# Designing a minibinder against a homeodomain phBC6A51-type protein from Bacillota

The target is the homeodomain phBC6A51-type domain-containing protein from Bacillota. The site poses a mixed chemical problem. Its helices display leucine, isoleucine and valine, which favor a greasy partner, but glutamates and lysines sit among them and penalize a mismatched charge. A nearby loop adds a tryptophan and more lysines. A binder therefore has to bury hydrophobic surface while matching charge and polarity around it.

Structures and outcomes alike come from a prediction model; no assay has tested whether any of these designs binds.

Target sequence: MMIKQWGLTKTYRIVQFAPSIGKDDYLTTKQTAFLKAMLEESTIKKAAEKAGISRDTAYKYLKNENFQAELNKRRSECVTDTVRFLQSKLSLCSETLVNIVENPETGAQIKINAINAIFANCKALLETTEILQKMAELEAEQENINEMLESVNR

The binder was a three-helix minibinder of 91 residues. Each trial changed the parent, meaning the best-ranked design so far.

Starting binder sequence: MSEKKEEIKELAQRAAERMEEVEEEVDPEGRGILAFLMLLAKVQSDFIEEVFDEQVEKGASDEELEEFREQAERQFEKLMEIFDLVKERYS

Modelled complex:
């Protein structure tokens, strides 16, 4: 089967480049520390602790319009940068994964590990419960195929 | 034997065509997600063909090959469902 039928040629039609995150002089040092912590932590409480500010101060910053705008901008840029990075690596990843799968010396477990790694990455990029449910169903069907391969002489 | 492998190839082609249709309809975030789903689909398609060929080489019965074809069909149908859900969320 030719790899090209899936549109995995060297010319993906996805994002070329997105602007990288620049420095922002609109925020104080403490606001900047809290902004970075908000991008890294799952809760406001943890972000405040990491930035060394009180929760009252954290909520004050979150109500500040300039801070909100910069946080939203940085979150959008982080998502865009991550996608752009992964897209820029898709040709290399596709070539590497195809080489692994097509190499007769590659063991079945290594091929299965590659498939599982791709499932994990897809699920990390998805936030919709319905899509994640369907991914889990697809993952279960893939396990049936994996078991069939394991029953074949290697 | 050859007929069932051609059916599997046709299923893979239908899924690829569905993905291309969805790619044209989604925003840039959806296209990024599709890029990873396309990689998954490619690896699954190649894996499915490899397993089919190995079953034939081992002398699998026509009934066993039909069960495999049905398993492959379920996988490609779920892939296409995922593509459609991505279209609904990101278009």
């Amino acid at each position: 089967m030719m790899i090209k039928q899936w549109g995995l040629t060297k010319t993906y039609r996805i994002v070329q480049f997105a602007p990288s995150i620049g420095k922002d002089d609109y925020l104080t040092t403490k606001q900047t520390a809290f902004l970075k912590a908000m991008l890294e932590e799952s809760t406001i409480k943890k972000a405040a602790e990491k930035a060394g500010i009180s929760r009252d101060t954290a909520y004050k910053y979150l109500k500040n319009e300039n801070f909100q705008a910069e946080l939203n901008k940085r979150r959008s840029e982080c998502v865009t940068d991550t996608v752009r990075f992964l897209q820029s690596k898709l040709s290399l990843c596709s070539e590497t994964l195809v080489n692994i799968v097509e190499n007769p010396e590659t063991g079945a477990q290594i091929k299965i590990n590659a498939i599982n790694a791709i499932f994990a990455n897809c699920k990390a990029l998805l936030e919709t419960t319905e899509i994640l449910q369907k991914m889990a169903e697809l993952e279960a069907e893939q396990e049936n195929i994996n078991e069939m391969l394991e029953s074949v002489n290697r | 034997m050859s007929e069932k492998k051609e059916e599997i190839k046709e299923l893979a082609q239908r899924a690829a065509e569905r993905m291309e249709e969805v790619e044209e309809e989604v925003d840039p975030e959806g296209r990024g997600i599709l890029a990873f789903l396309m990689l998954l689909a490619k690896v699954q398609s190649d894996f499915i063909e490899e397993v089919f060929d190995e079953q034939v080489e081992k002398g699998a019965s026509d009934e066993e090959l039909e069960e495999f074809r049905e398993q492959a069909e379920r996988q490609f149908e779920k892939l296409m469902e995922i593509f459609d859900l991505v279209k609904e969320r990101y278009s």

## Trial 1: E29K + Q55M

Both mutations fell on helix 2 of the binder. The model could not place the starting design reliably, so what Glu29 and Gln55 touched is unknown. The pair was favored by the calculation and became the parent. Lys29 now formed a salt bridge with target Glu127, and Met55 lay against target Val152. Opposite charges at position 29 probably helped, though the trial cannot separate the two mutations.

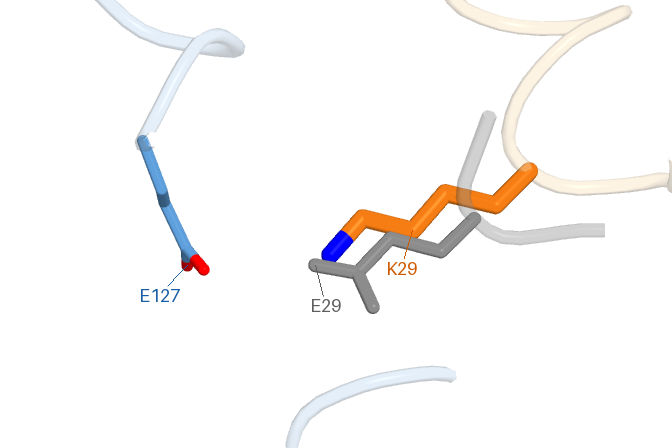
E29K near target Glu127, with the old side chain in gray, the new one in orange and the target residue in blue. Dashes in these pictures mark polar contacts in a single prediction; the description keeps to bonds found in a majority of the models.

## Trial 2: K29I + L85R

Lys29 held the salt bridge to target Glu127. Leu85, on helix 3, rested on target Glu130, Ile131 and Lys134. Together the mutations were disfavored by the calculation, and the parent stayed. No reliable placement emerged, so there are no new contacts to read. Isoleucine cannot pair with Glu127, which may have contributed, but the share owed to L85R is unknown.

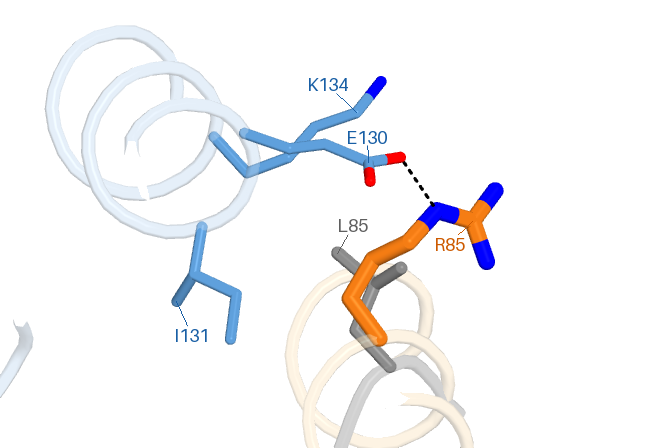
L85R near target Glu130, Ile131 and Lys134.

## Trial 3: A41V + R74Y

Ala41, on helix 2, sat against target Trp6. Arg74, on helix 3, lay along target Glu141 and formed a salt bridge with it. The double mutant was strongly disfavored by the calculation, leaving the parent in place. Its position on the target could not be resolved. Tyrosine carries no positive charge to offer Glu141, a plausible part of the loss, but A41V may matter as much.

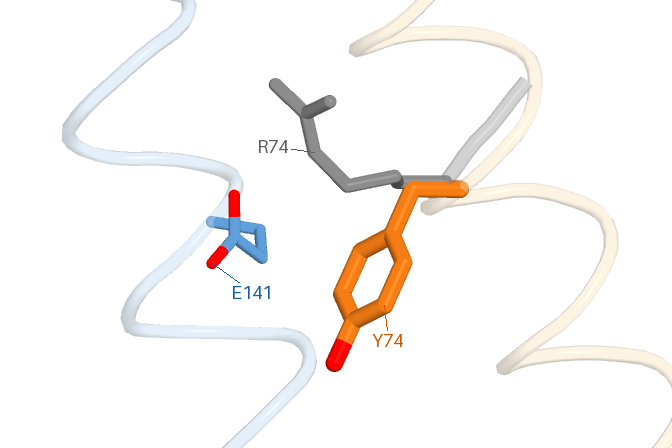
R74Y near target Glu141.

## Trial 4: E20L

Glu20, on helix 1, only grazed target Gln5 and Gly7. Its replacement by leucine was neither favored nor disfavored by the calculation, and the parent was retained. Leu20 made similarly light contact with Gln5, Trp6 and Gly7. Elsewhere, binder Phe36 moved off target Gln87 and binder Arg89 off target Thr128. A position with so little contact probably has little influence.

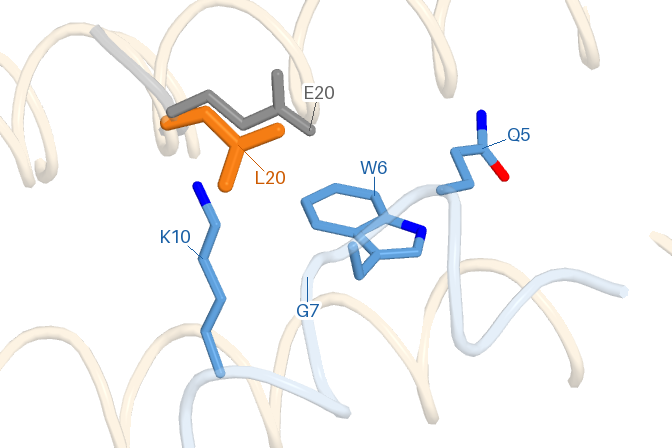
E20L near target Gln5, Trp6, Gly7 and Lys10.

## Trial 5: L40V + Q44E

These helix 2 residues sat one turn apart. Leu40 was set against target Ile118, Phe119 and Cys122, while Gln44 touched target Leu138 and hydrogen-bonded to target Gln142. The combination was strongly disfavored by the calculation and was not carried forward. The model gave no dependable placement. Valine fills less space than leucine against that greasy patch, and glutamate adds a charge; this trial alone cannot apportion the effect.

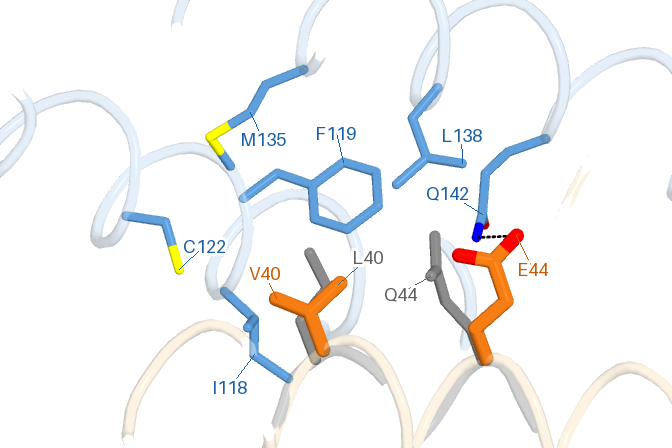
L40V and Q44E near target Ile118, Phe119, Cys122, Met135, Leu138 and Gln142.

## Trial 6: A15G

Ala15, on helix 1, lay against target Trp6. With glycine there, the design was rated level with the parent by the calculation, and the parent did not change. Gly15 kept only a faint touch on Trp6. Binder Leu39 gained contact with target Ile118, while Phe36 left target Gln87 and Ser91 and Val43 left target Val98. The methyl group lost from position 15 seems to have contributed little.

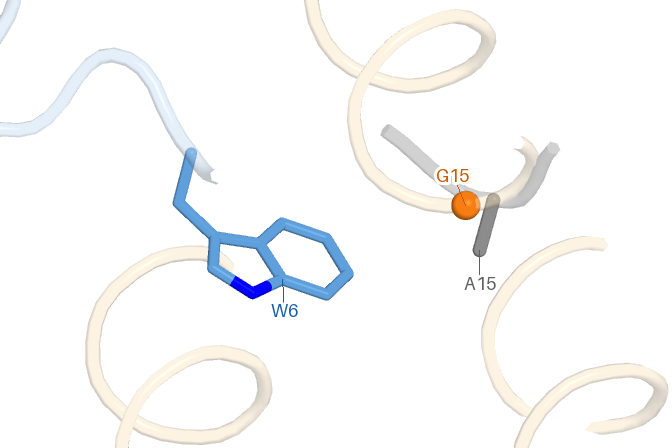
A15G near target Trp6.

## Trial 7: F36L

Phe36, on helix 2, spread over target Gln87, Leu90, Ser91 and Leu125. Leucine in its place was neither favored nor disfavored by the calculation, so the parent stood. Leu36 touched Cys122 and Leu125, and binder Arg89 lost its contact with target Thr128. The smaller side chain reached fewer residues, which suggests that the aromatic ring was not essential.

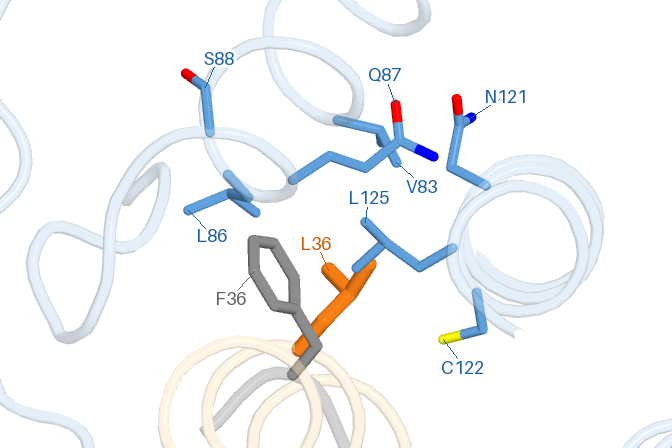
F36L near target Val83, Leu86, Gln87, Ser88, Asn121, Cys122 and Leu125.

## Trial 8: E54L

Glu54, toward the end of helix 2, rested on target Leu149. The leucine variant came out even with the parent by the calculation and was not adopted. Leu54 shifted to target Val152, and binder Leu39 gained target Ile118. In exchange, Phe36 lost target Ser91, Lys58 its hydrogen bond to target Asn153, and Arg89 target Thr128. The greasier side chain may have been offset by those losses.

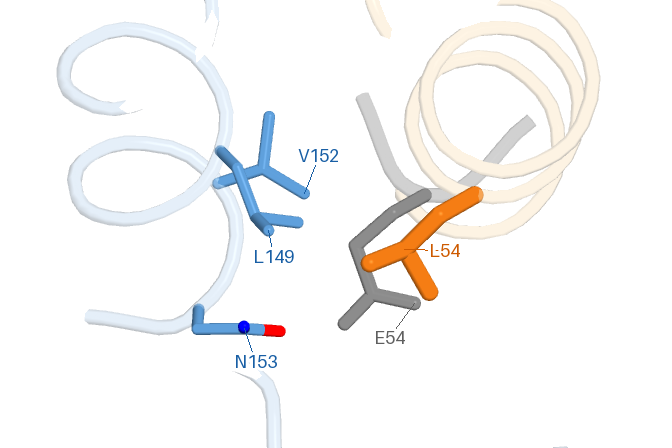
E54L near target Leu149, Val152 and Asn153.

## Trial 9: L40V

Here the helix 2 mutation was tested alone. Leu40 still covered target Ile118, Phe119 and Cys122. By itself, valine was strongly disfavored by the calculation, and the parent kept its leucine. Again the binder could not be placed with confidence. The loss of side-chain bulk over this hydrophobic patch is the likely reason, and it was enough without Q44E.

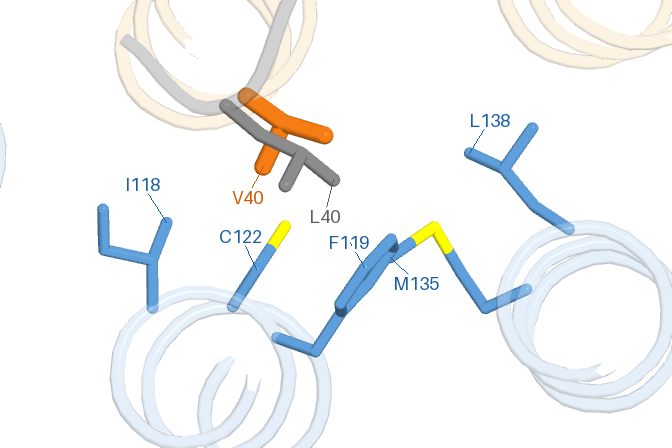
L40V near target Ile118, Phe119, Cys122, Met135 and Leu138.

## Trial 10: V51I

Val51, on helix 2, lay against target Leu149. Isoleucine was disfavored by the calculation, so valine remained in the parent. The new side chain had no trustworthy placement from which to read contacts. Since both residues are greasy, the added size may be what this spot did not accommodate.

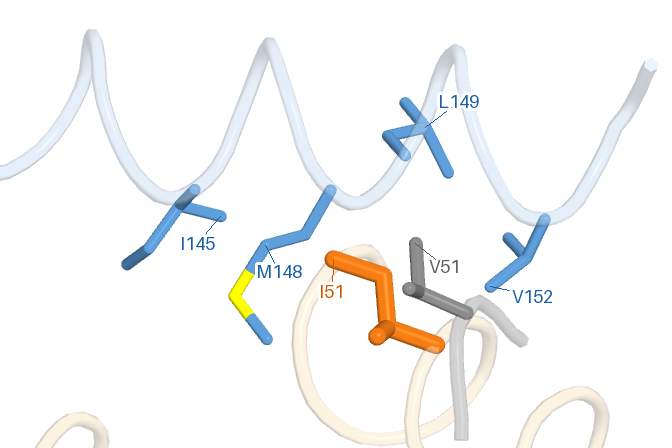
V51I near target Ile145, Met148, Leu149 and Val152.

## Trial 11: A15L + K42N

Ala15, on helix 1, sat against target Trp6. Lys42, on helix 2, touched target Ile3 and formed a salt bridge with target Glu102. The pair was disfavored by the calculation and was dropped. No settled placement came with it. Asparagine has no charge with which to answer Glu102, a likely contributor, though the bulkier Leu15 cannot be excluded.

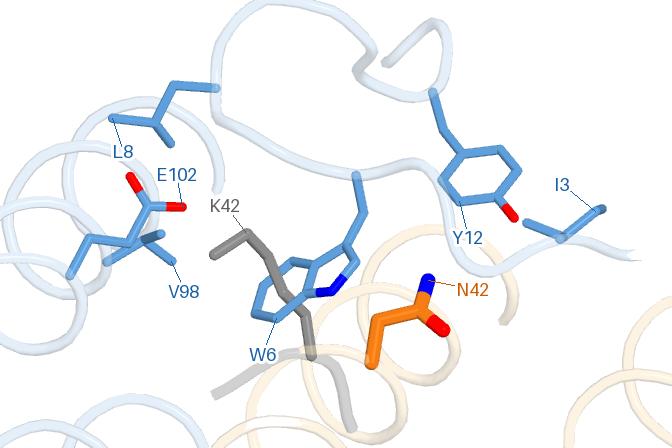
K42N near target Ile3, Trp6, Leu8, Tyr12, Val98 and Glu102.

## Trial 12: F36Q

Phe36 again covered target Gln87, Leu90, Ser91 and Leu125. Glutamine at this helix 2 position was favored by the calculation and joined the parent. Gln36 stayed against Leu90 and Leu125 and added a hydrogen bond to target Ser94, while binder Arg89 lost target Thr128. That polar link, which neither phenylalanine nor leucine can make through its side chain, may explain the gain.

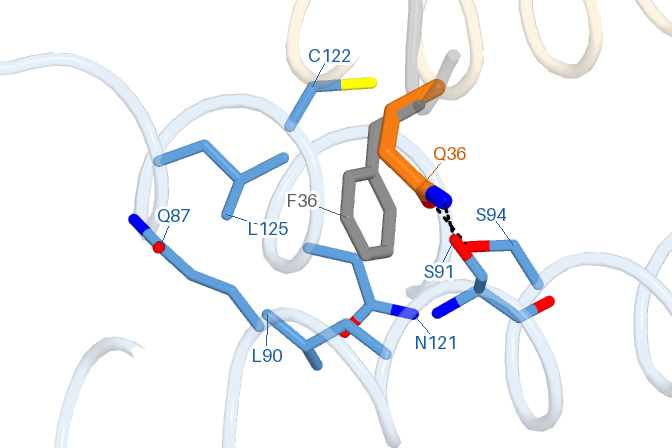
F36Q near target Gln87, Leu90, Ser91, Ser94, Asn121, Cys122 and Leu125.

## Trial 13: E23Q

Glu23, on helix 1, had no lasting contact with the target. Glutamine there made no real difference by the calculation, and the parent was kept. Gln23 had no lasting contact either. Removing a charge that met nothing would be expected to matter little.

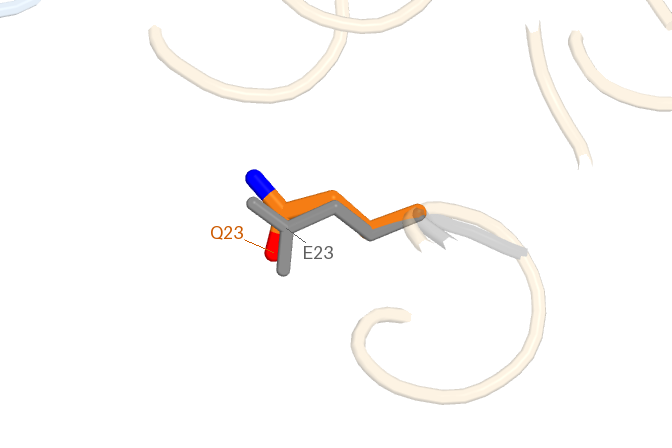
E23Q with the old binder laid onto the new pose and no target residue close enough to be drawn.

## Trial 14: Q75V

Gln75, on helix 3, lay against target Leu138, Glu141 and Ile145, and its side chain hydrogen-bonded to both the backbone and the side chain of target Gln142. Valine was favored by the calculation and entered the parent. Val75 touched only Glu141. Elsewhere, binder Met38 and Lys42 both reached target Trp6, and Lys42 also reached target Val98. The local contacts do not explain a gain that came despite lost hydrogen bonds.

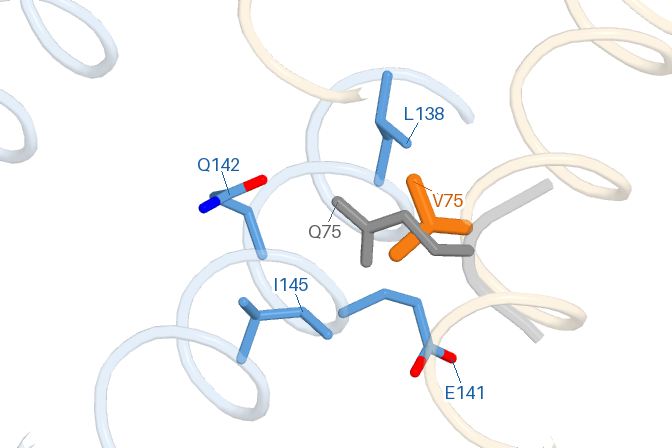
Q75V near target Leu138, Glu141, Gln142 and Ile145.

## Trial 15: Q13E

Gln13, on helix 1, skimmed target Ile3 and Gln5. Glutamate was ranked alongside the parent by the calculation, and the parent was unchanged. Glu13 made an equally slight contact with target Lys4. Opposite charges were close, but the touch was probably too light to count.

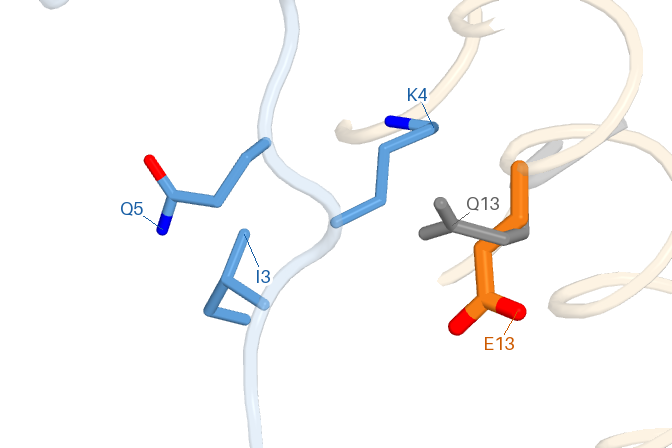
Q13E near target Ile3, Lys4 and Gln5.

## Trial 16: E24H + V75T

Glu24, on helix 1, had no lasting target contact, while Val75, on helix 3, lay against target Glu141. The two mutations together were neither favored nor disfavored by the calculation, and neither was kept. His24 also met nothing, and Thr75 turned to target Ile145. Binder Arg74 lost its packing against Glu141, and Lys78 was no longer near the like-charged target Lys134. Threonine is close to valine in size, which may be why it was tolerated.

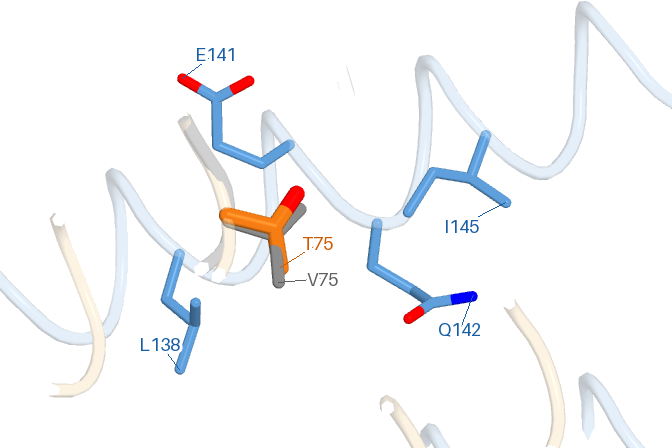
V75T near target Leu138, Glu141, Gln142 and Ile145.

## Trial 17: L40P + E54Q

Leu40 covered target Ile118, Phe119 and Cys122, and Glu54 rested on target Leu149, both from helix 2. The pair was strongly disfavored by the calculation and was left out of the parent. Pro40 still touched the same three residues, and Gln54 brushed Leu149, Val152 and Asn153. Binder Met19 and Glu23 gained target Leu8, and Ile33 exchanged target Leu126 for Ile131; Gln36 lost target Leu90 and Leu37 lost target Cys122. Proline is smaller than leucine and tends to disrupt helices, a likely cause that the contacts at position 40 do not reveal.

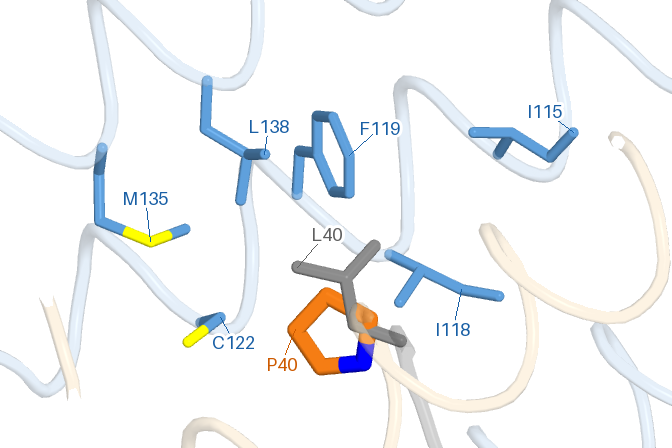
L40P near target Ile115, Ile118, Phe119, Cys122, Met135 and Leu138.

## Trial 18: V43A

Val43, on helix 2, lay among target Val98, Val101, Ile115 and Ile118. Alanine was strongly favored by the calculation and was carried forward. Ala43 kept only Val101. Binder Gln36 gained a hydrogen bond to target Ser91 but left Leu90; Asp46 came against target Glu102, despite their like charges, and Lys42 left target Leu8. The smaller side chain may have eased crowding, since contact at position 43 itself decreased.

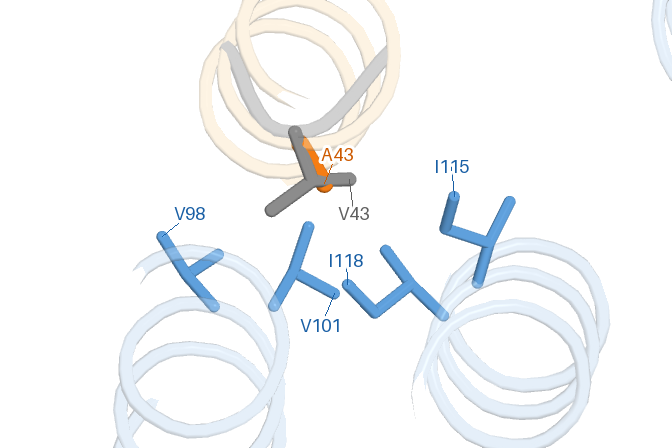
V43A near target Val98, Val101, Ile115 and Ile118.

## The final design

The last parent was the best overall, ranked far above the start and placed with confidence by the model. It carried E29K, Q55M, F36Q, Q75V and V43A.

Final binder sequence: MSEKKEEIKELAQRAAERMEEVEEEVDPKGRGILAQLMLLAKAQSDFIEEVFDEMVEKGASDEELEEFREQAERVFEKLMEIFDLVKERYS

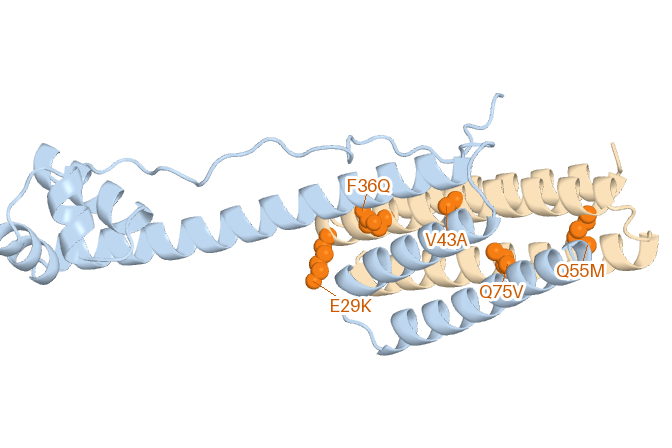
The whole final complex, with the target in pale blue, the binder in pale orange and the side chains that differ from the start as orange spheres.

## What this target wants from a binder

The predictions favor a binder whose helix 2 carries the center of the interface. Position 40 needs leucine against target Ile118, Phe119 and Cys122: valine alone was strongly disfavored, and proline fared as badly alongside E54Q. Position 43 wants a small side chain, with alanine preferred to valine. Position 51 suits valine better than isoleucine. Phe47, never varied, fills the greasy area around target Ile112, Ile115, Ile145 and Leu149.

At position 36, glutamine was preferred to phenylalanine or leucine; in the final model it hydrogen-bonds to target Ser91 and Ser94 while resting on Leu125.

Around this core, charges should be opposite. Lys29 faces target Glu127, Lys42 faces Glu102 and Arg74 faces Glu141. Replacing any of them with an uncharged residue was disfavored, but always alongside a second mutation, so this lesson is tentative. On helix 3, position 75 favored valine over glutamine, and threonine held level alongside E24H.

Positions 13, 20 and 23 tolerated the single changes tried, as did 15 with glycine and 54 with leucine. What to avoid, on these predictions, is trimming Leu40, adding bulk at 43 or 51, and, more cautiously, giving up the charge pairs.